Target, a stress-responsive alpha/beta barrel protein from Capnocytophaga (possibly one domain of it): MRKLTFLAGALIALVLTACGKKAPVLYDKEGFKETIALFNDSPVKDKEFLLVYFQSEKALEDNTLHFGRFIYPDNDKMVKQEFNFPKEWKDATALDNVKKEGEFFKLKDINTDKVVEKVKEGIEKFKDEFPDYENFNVSCIFLESDGTAGGYKVGFRMEFTEIGKGKSYQRIGRKRTVTTTYYRVLAEQKDGEWTFESEEK

Starting binder, a nanobody: EVQLVESGGGLVQTGGSLRLSCTASGSIFFSGSAGWYRQVPGTQYELVAGIDSFYDTTYEDSVKGRFTISRDNAKNTLYLQMNSLKPEDTGMYYCAGPDRRSGRRSWGQGTQVTVSS

Co-folded model of the target and the binder:
């Protein structure tokens, strides 16, 4: 059993906001299919990607599309372009920390069912290696070029809690507050092997 | 088995430039959190530049604007472009990245950078 030291965060849920649009769920098959389909009519529809990255807004409680990042070549340079759901696009900006080398993948290369299957496989691998945790929530999915044409690897970020230890309760007057202690990992697969890196803010 | 190979160090005059490279193989991958570290004689190791899985970067204050970390996924290679070098930049430079086998960060052997007046 490998040991992985996780750094804890805290989530306090006190306020409900009622305004919103239907956002696709990032890691179920229908939601991820809808997420990818959203970009078929967008500034990035015909790009070849080094990275496609999607993130939710809130840890543990939110697994829907909030933010997207796309890294792709534009002539002889790499650029980053970002998206906020439902329709806000930022201008592409130059990215000088990555070389334009190797080959990339397009939206049409993405097998959405297989991506979701790989994420679920990664979660099961994590559970097998680290059995003391529960309440898993995938808050990020990303695809990164493997250097070959149309080839990519799948990664995700997830939050989770320790079995039996994740919540604390506090009463202030007539109001009850729930604080959830959670952990976060970044997971990705390379050469058929899953790796998990503790992630903390 | 050699899993991290640094190169590109050397002797250079103040104001000069060097480009460090680090190629990883085996269980080490730079698509996760990766970085360049240095040890100046008589000091602790310190992070010089880091890059994460989403291409966000972190730089030590003294090198901002002069050094650029970058990554080539096709070659599994991490780079550090060092411009406007100063004698204070002299030290042994190490690359590091996640090691799937150990679950920890793996380090290279280091490459010496010496900046003369």
């Amino acid at each position: 059993m490998r040991k992985l030291t996780f750094l804890a965060g805290a989530l306090i849920a006190l306020v409900l906001t009622a305004c919103g649009k239907k956002a696709p769920v990032l890691y179920d098959k229908e939601g991820f299919k809808e997420t990818i389909a959203l970009f078929n009519d967008s500034p990035v529809k015909d790009k070849e990607f080094l990275l496609v990255y999607f993130q939710s807004e809130k840890a543990l409680e939110d697994n829907t599309l909030h933010f997207g990042r796309f890294i792709y070549p534009d002539n002889d340079k790499m650029v980053k372009q970002e998206f906020n759901f439902p329709k806000e696009w930022k201008d592409a900006t130059a990215l000088d920390n990555v070389k334009k080398e190797g080959e990339f993948f397009k939206l049409k290369d993405i097998n959405t069912d297989k991506v979701v299957e790989k994420v679920k496989e990664g979660i099961e691998k994590f559970k097998d290696e680290f059995p003391d945790y529960e309440n898993f929530n995938v808050s990020c999915i990303f695809l990164e070029s493997d250097g070959t044409a149309g080839g990519y690897k799948v990664g995700f970020r997830m939050e989770f809690t320790e079995i039996g230890k994740g919540k604390s309760y506090q009463r202030i007057g007539r109001k009850r507050t729930v604080t959830t202690t959670y952990y976060r990992v970044l997971a990705e697969q390379k050469d058929g092997e899953w790796t998990f890196e503790s992630e903390e803010k | 088995e050699v899993q991290l190979v640094e190169s590109g160090g050397g002797l250079v005059q103040t104001g000069g430039s060097l480009r460090l490279s680090c190629t990883a193989s085996g269980s080490i991958f730079f698509s996760g959190s990766a970085g360049w570290y240095r040890q100046v004689p008589g000091t602790q190791y310190e992070l010089v530049a880091g890059i994460d899985s989403f291409y966000d970067t972190t730089y030590e204050d003294s090198v901002k604007g002069r050094f650029t970390i970058s990554r080539d996924n096709a070659k599994n290679t991490l780079y550090l472009q060092m411009n406007s070098l100063k004698p204070e930049d002299t030290g042994m430079y190490y690359c590091a990245g996640p090691d799937r086998r150990s679950g920890r960060r793996s380090w290279g052997q280091g490459t010496q950078v010496t900046v003369s007046s």

The site covers strands of the target and nearby loops. The nanobody's CDR2 sets Phe54 against target Tyr53, Cys140, Phe142 and Leu186, and Tyr55 against target Leu50, Leu51, Ile71 and Val98. CDR1 faces target Glu188, Lys190 and Glu197, while the framework meets the target's Asn97 loop. Numbering runs sequentially along each chain and follows no antibody scheme.

All structures and binding effects here are calculated, and none has been measured. Each mutant is compared with the parent, meaning the best design up to that point.

The mutant with S31G and G32S in CDR1 is predicted to bind better. Position 31 gives up a hydrogen bond to target Glu188, but Ser32 bonds to target Glu197 through both backbone and side chain, where glycine only grazed it. The binder's Ser33 loses a bond to that glutamate. The new arrangement may anchor the loop better, though neither swap is tested alone. Both are carried forward.

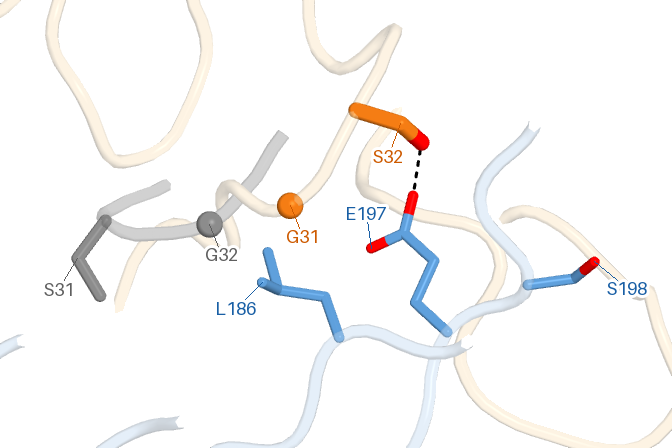
S31G and G32S near target Leu186, Glu197 and Ser198, with the old binder laid onto the new pose, old side chains gray, new ones orange and target residues blue. Here and below, any dashes link polar atoms that lie close in one sampled model; the description keeps to bonds found in a majority of the models.

T57S, in CDR2, is predicted to improve binding. Thr57 simply rests against target Asn97, whereas serine hydrogen-bonds to it, and the binder's Ser53 gains a bond to target Glu188. Losing the methyl group probably lets the hydroxyl turn toward the asparagine's amide. This mutant becomes the parent.

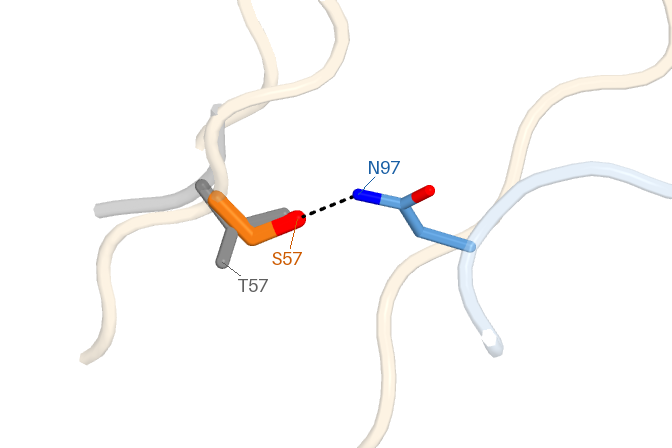
T57S beside target Asn97.

With S33D and P98S, predicted binding is about the same. Asp33 in CDR1 brushes target Glu197 as the serine did, while Ser98 in CDR3 forms a hydrogen bond to it. The binder's Asp56 also picks up a salt bridge to target Lys80. An added negative charge near the glutamate could offset these gains. Neither swap is kept.

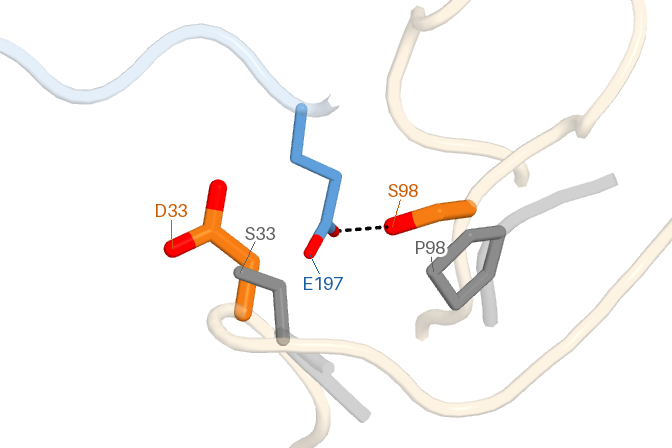
P98S and S33D around target Glu197.

F29W together with S53K also leaves predicted binding essentially unchanged. Phe29 has no lasting contact in this parent, and tryptophan only skims target Glu188 and Lys190. Lys53 replaces a hydrogen bond with salt bridges to target Glu144 and Glu188 and lies against target Phe142 and Leu186. Stripping water from these charges may cost as much as pairing them returns. The parent stays.

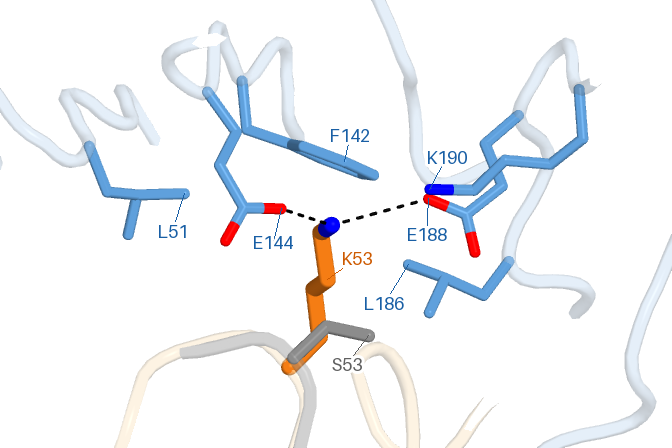
S53K among target Leu51, Phe142, Glu144, Leu186, Glu188 and Lys190.

The CDR3 swap R105L is predicted to bind better. Neither arginine nor leucine holds a contact with the target, so the effect appears indirect. Elsewhere, the binder's Phe29 settles against target Glu188 and Glu197, and its Ser53 against target Phe142. A shift in loop shape is possible, but the contacts at position 105 offer no explanation. Leu105 is carried forward.

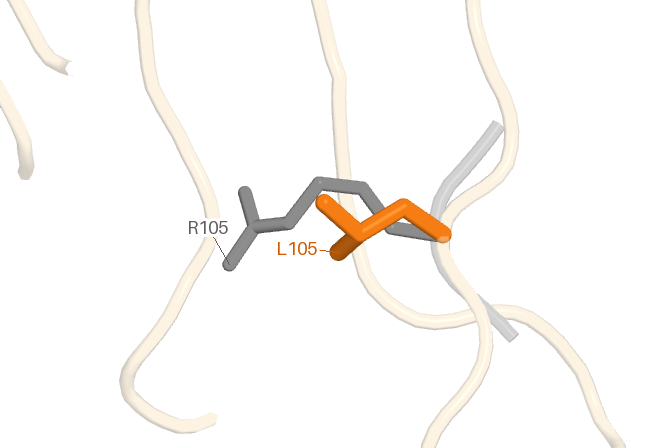
R105L, with no target residue near enough to be drawn.

Combining F29D with S57T gives a mutant predicted to bind far worse. Phe29 lay across target Glu188, Lys190, Thr195 and Glu197. Aspartate forms a salt bridge with the lysine, but brings its negative charge near Glu188 and covers much less surface. Thr57 loses the hydrogen bond to target Asn97, undoing an earlier gain, and the binder's Ser32 lets go of target Glu197. Both swaps are dropped.

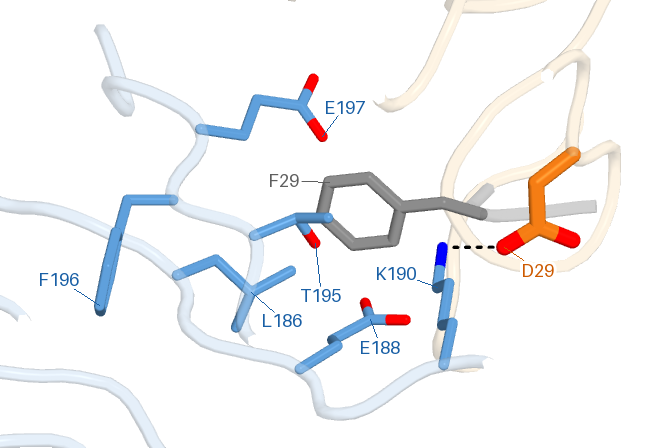
F29D facing target Leu186, Glu188, Lys190, Thr195 and Glu197.

S32G with S57T is likewise predicted to bind much worse. Both swaps restore starting residues, removing the hydrogen bonds from Ser32 to target Glu197 and from Ser57 to target Asn97. The binder's Phe29 also lifts off target Glu188 and Glu197, which suggests that Ser32 helps seat CDR1, although Thr57 may share the blame. The parent keeps both serines.

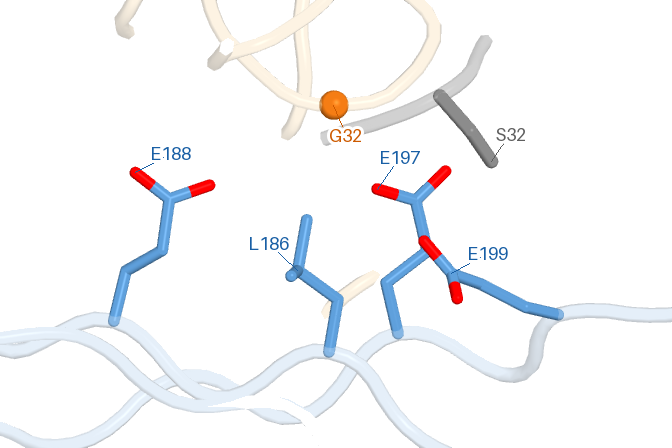
S32G near target Leu186, Glu188, Glu197 and Glu199.

S27A makes no appreciable difference to predicted binding. Alanine leans on target Lys190 just as serine does, so the hydroxyl seems dispensable at this CDR1 position. The swap is not adopted.

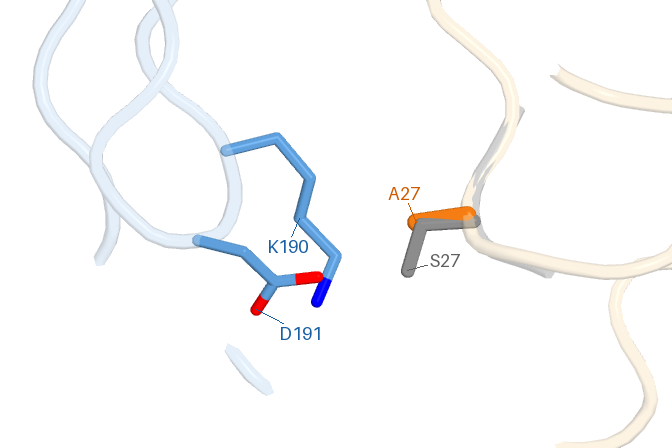
S27A next to target Lys190 and Asp191.

For S27W plus F54Q, the prediction is far worse binding. Despite its size, Trp27 hardly reaches target Lys190. Gln54 retains the backbone hydrogen bond to target Arg69 and the contact with target Tyr53, but loses the ring's contacts with target Cys140, Phe142, Arg157 and Leu186. A polar amide is probably a poor filler for this largely hydrophobic pocket. The binder's Ser32 also loses its bonds to target Glu197, so the damage may have several sources. The parent is unchanged.

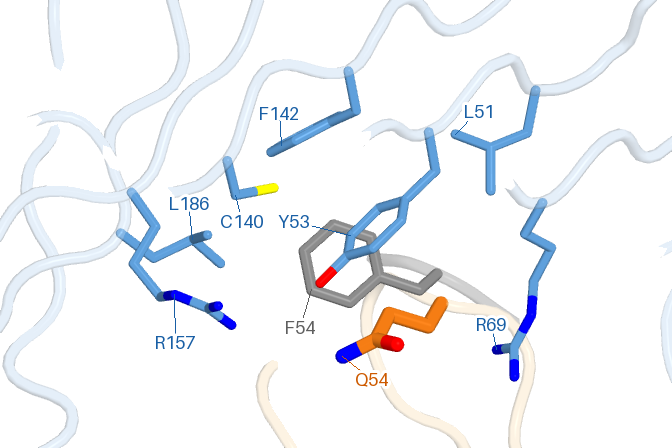
F54Q amid target Tyr53, Arg69, Cys140, Phe142, Arg157 and Leu186.

The mutant carrying I51L and S102T is predicted to bind better. The binder's Leu51 touches target Asn97 as isoleucine did, and Thr102 in CDR3 just reaches target Phe196. More happens around them: the binder's Phe29 gains contact with target Leu186, Tyr55 with target Leu95, and Arg71 with target Val98, while its Arg19 is no longer near the positive charge of target Lys99. The binder seems to sit more snugly, though neither swap can be credited alone. This is the new parent.

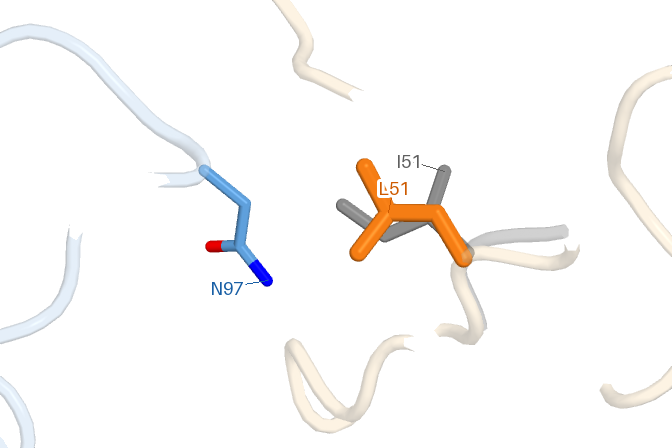
I51L beside target Asn97.

P98Y is predicted to weaken binding. Tyrosine keeps proline's contact with target Glu197 and adds a hydrogen bond to the backbone of target Phe196. However, the binder's Phe29 slides from target Leu186 and Glu188 toward Lys190, and its Ser27 leaves that lysine. The larger side chain may displace CDR1, at a cost the new bond does not cover. Pro98 stays.

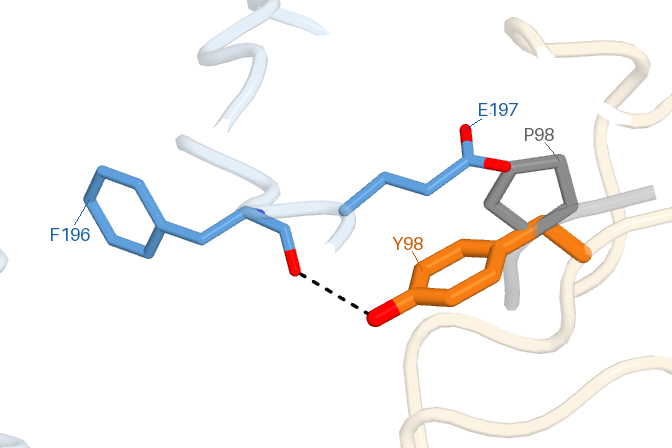
P98Y by target Phe196 and Glu197.

On its own, F29D is predicted to bind far worse. The ring's contacts with target Leu186, Glu188, Thr195 and Glu197 give way to a salt bridge with target Lys190 and likely repulsion from Glu188. The binder's Ser32 also loses its backbone bond to target Glu197. Aspartate thus does heavy damage even with Ser57 in place, and it is discarded.

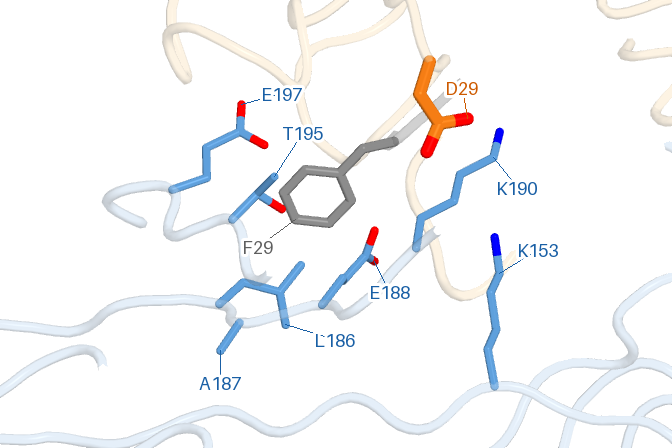
F29D among target Leu186, Glu188, Lys190, Thr195 and Glu197.

Pairing D56N with P98M lowers predicted binding. Asn56 reduces the salt bridge with target Arg69 to a hydrogen bond. Met98 still lies against target Glu197, but the binder's Phe29 shifts much as it does with Tyr98. Either the lost charge or the extra bulk could be responsible, and neither swap is kept.

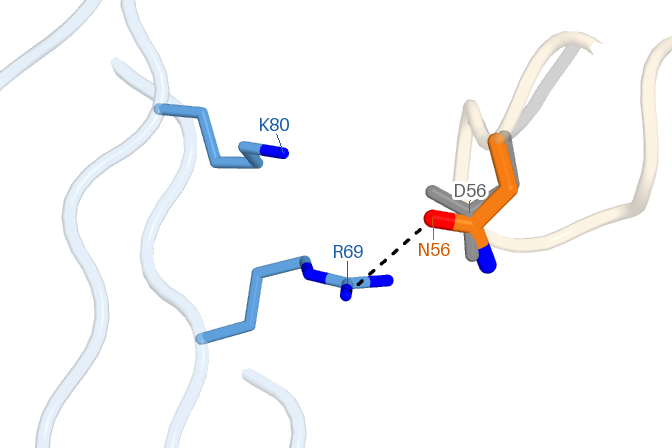
D56N near target Arg69 and Lys80.

G31H with F54W is predicted to bind much worse. His31 gains a hydrogen bond to target Lys153, where glycine made only glancing contacts. Trp54 keeps most of phenylalanine's partners but loses target Arg157, and the binder's Phe29 again leaves target Leu186 and Glu188. Both swaps add volume, so crowding is plausible, but their effects cannot be separated. The parent stands.

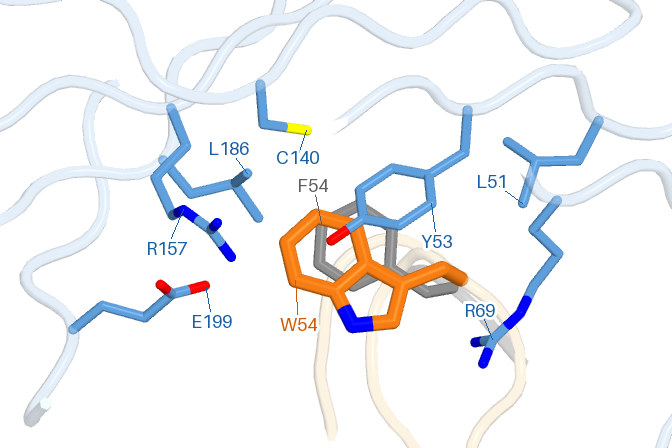
F54W amid target Tyr53, Arg69, Cys140, Arg157 and Leu186.

Predicted binding falls sharply with F29I and G103S. Ile29 touches target Lys190 and Thr195 but misses Leu186, Glu188 and Glu197, suggesting that a branched hydrophobic group cannot stand in for a flat ring. In CDR3, Ser103 keeps only a faint contact with target Phe196, losing glycine's with Thr195 and Glu197, and may contribute too. The binder's Ser32 loses its backbone bond to target Glu197. Both swaps are dropped.

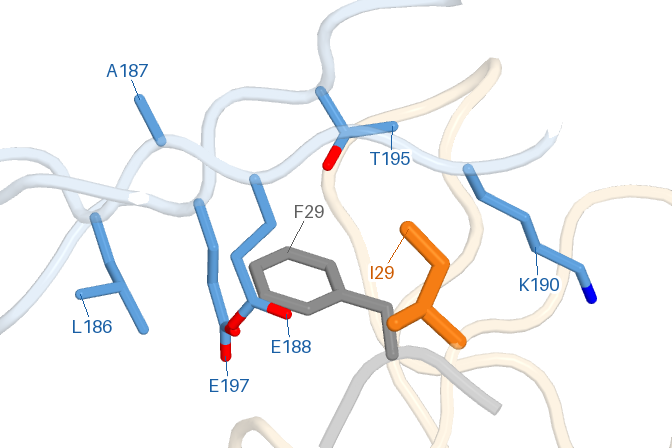
F29I facing target Leu186, Glu188, Lys190, Thr195 and Glu197.

F54M alone is predicted to bind far worse. Methionine keeps the backbone bond to target Arg69 and still meets target Tyr53, Phe142 and Leu186, but not Cys140 or Arg157. The binder's Phe29 loses target Leu186 and Glu188 as well. Taken with the glutamine and tryptophan mutants, this suggests that the pocket needs phenylalanine's shape as well as its hydrophobicity. Phe54 stays.

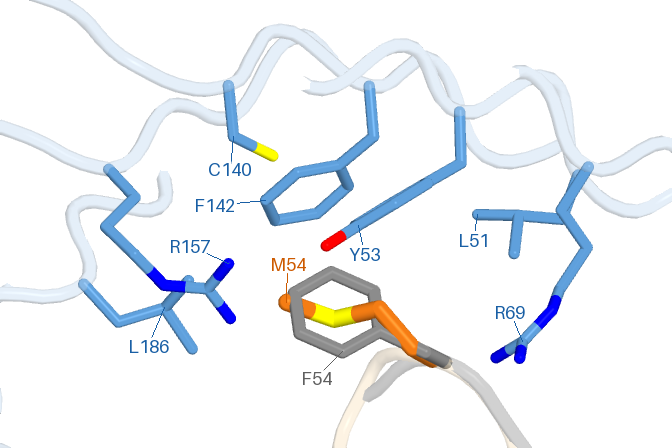
F54M amid target Tyr53, Arg69, Cys140, Phe142, Arg157 and Leu186.

The best design carries S31G, G32S, I51L, T57S, S102T and R105L. It is predicted to bind far better than the starting nanobody, and its interface is modelled with confidence.

Final binder: EVQLVESGGGLVQTGGSLRLSCTASGSIFFGSSAGWYRQVPGTQYELVAGLDSFYDSTYEDSVKGRFTISRDNAKNTLYLQMNSLKPEDTGMYYCAGPDRRTGRLSWGQGTQVTVSS

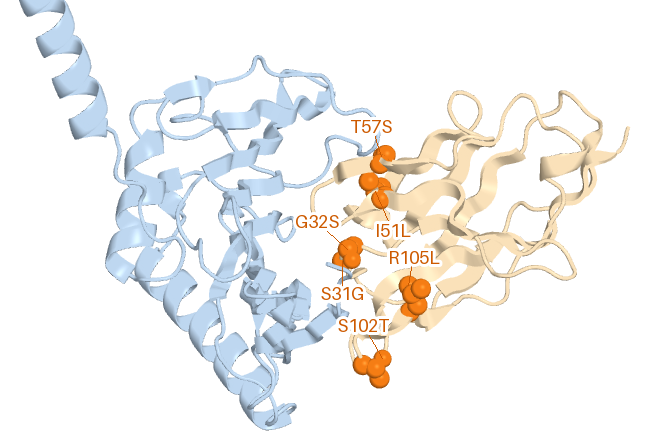
The whole final complex, with the target pale blue, the binder pale orange and side chains that differ from the start as orange spheres.

Against this target, the predictions favor aromatic anchors backed by small polar residues. Phe54 fills the pocket of target Tyr53, Cys140, Phe142, Arg157 and Leu186, and Phe29 covers target Leu186, Glu188, Thr195 and Glu197. Serines at 32 and 57 supply hydrogen bonds to target Glu197 and Asn97, and Asp56 pairs with target Arg69. Tyr55 and framework Arg71 both engage target Asn97 and Glu144, though neither is varied here. The favored design also has Gly31, Leu51, Pro98, Thr102 and Leu105, while position 27 accepts serine or alanine.

The predictions argue against replacing Phe54, putting an acid or probably an aliphatic residue at 29, returning to threonine at 57, or adding bulk at 98. A new hydrogen bond or salt bridge does not appear to pay when it comes at the cost of Phe29's seat on the target.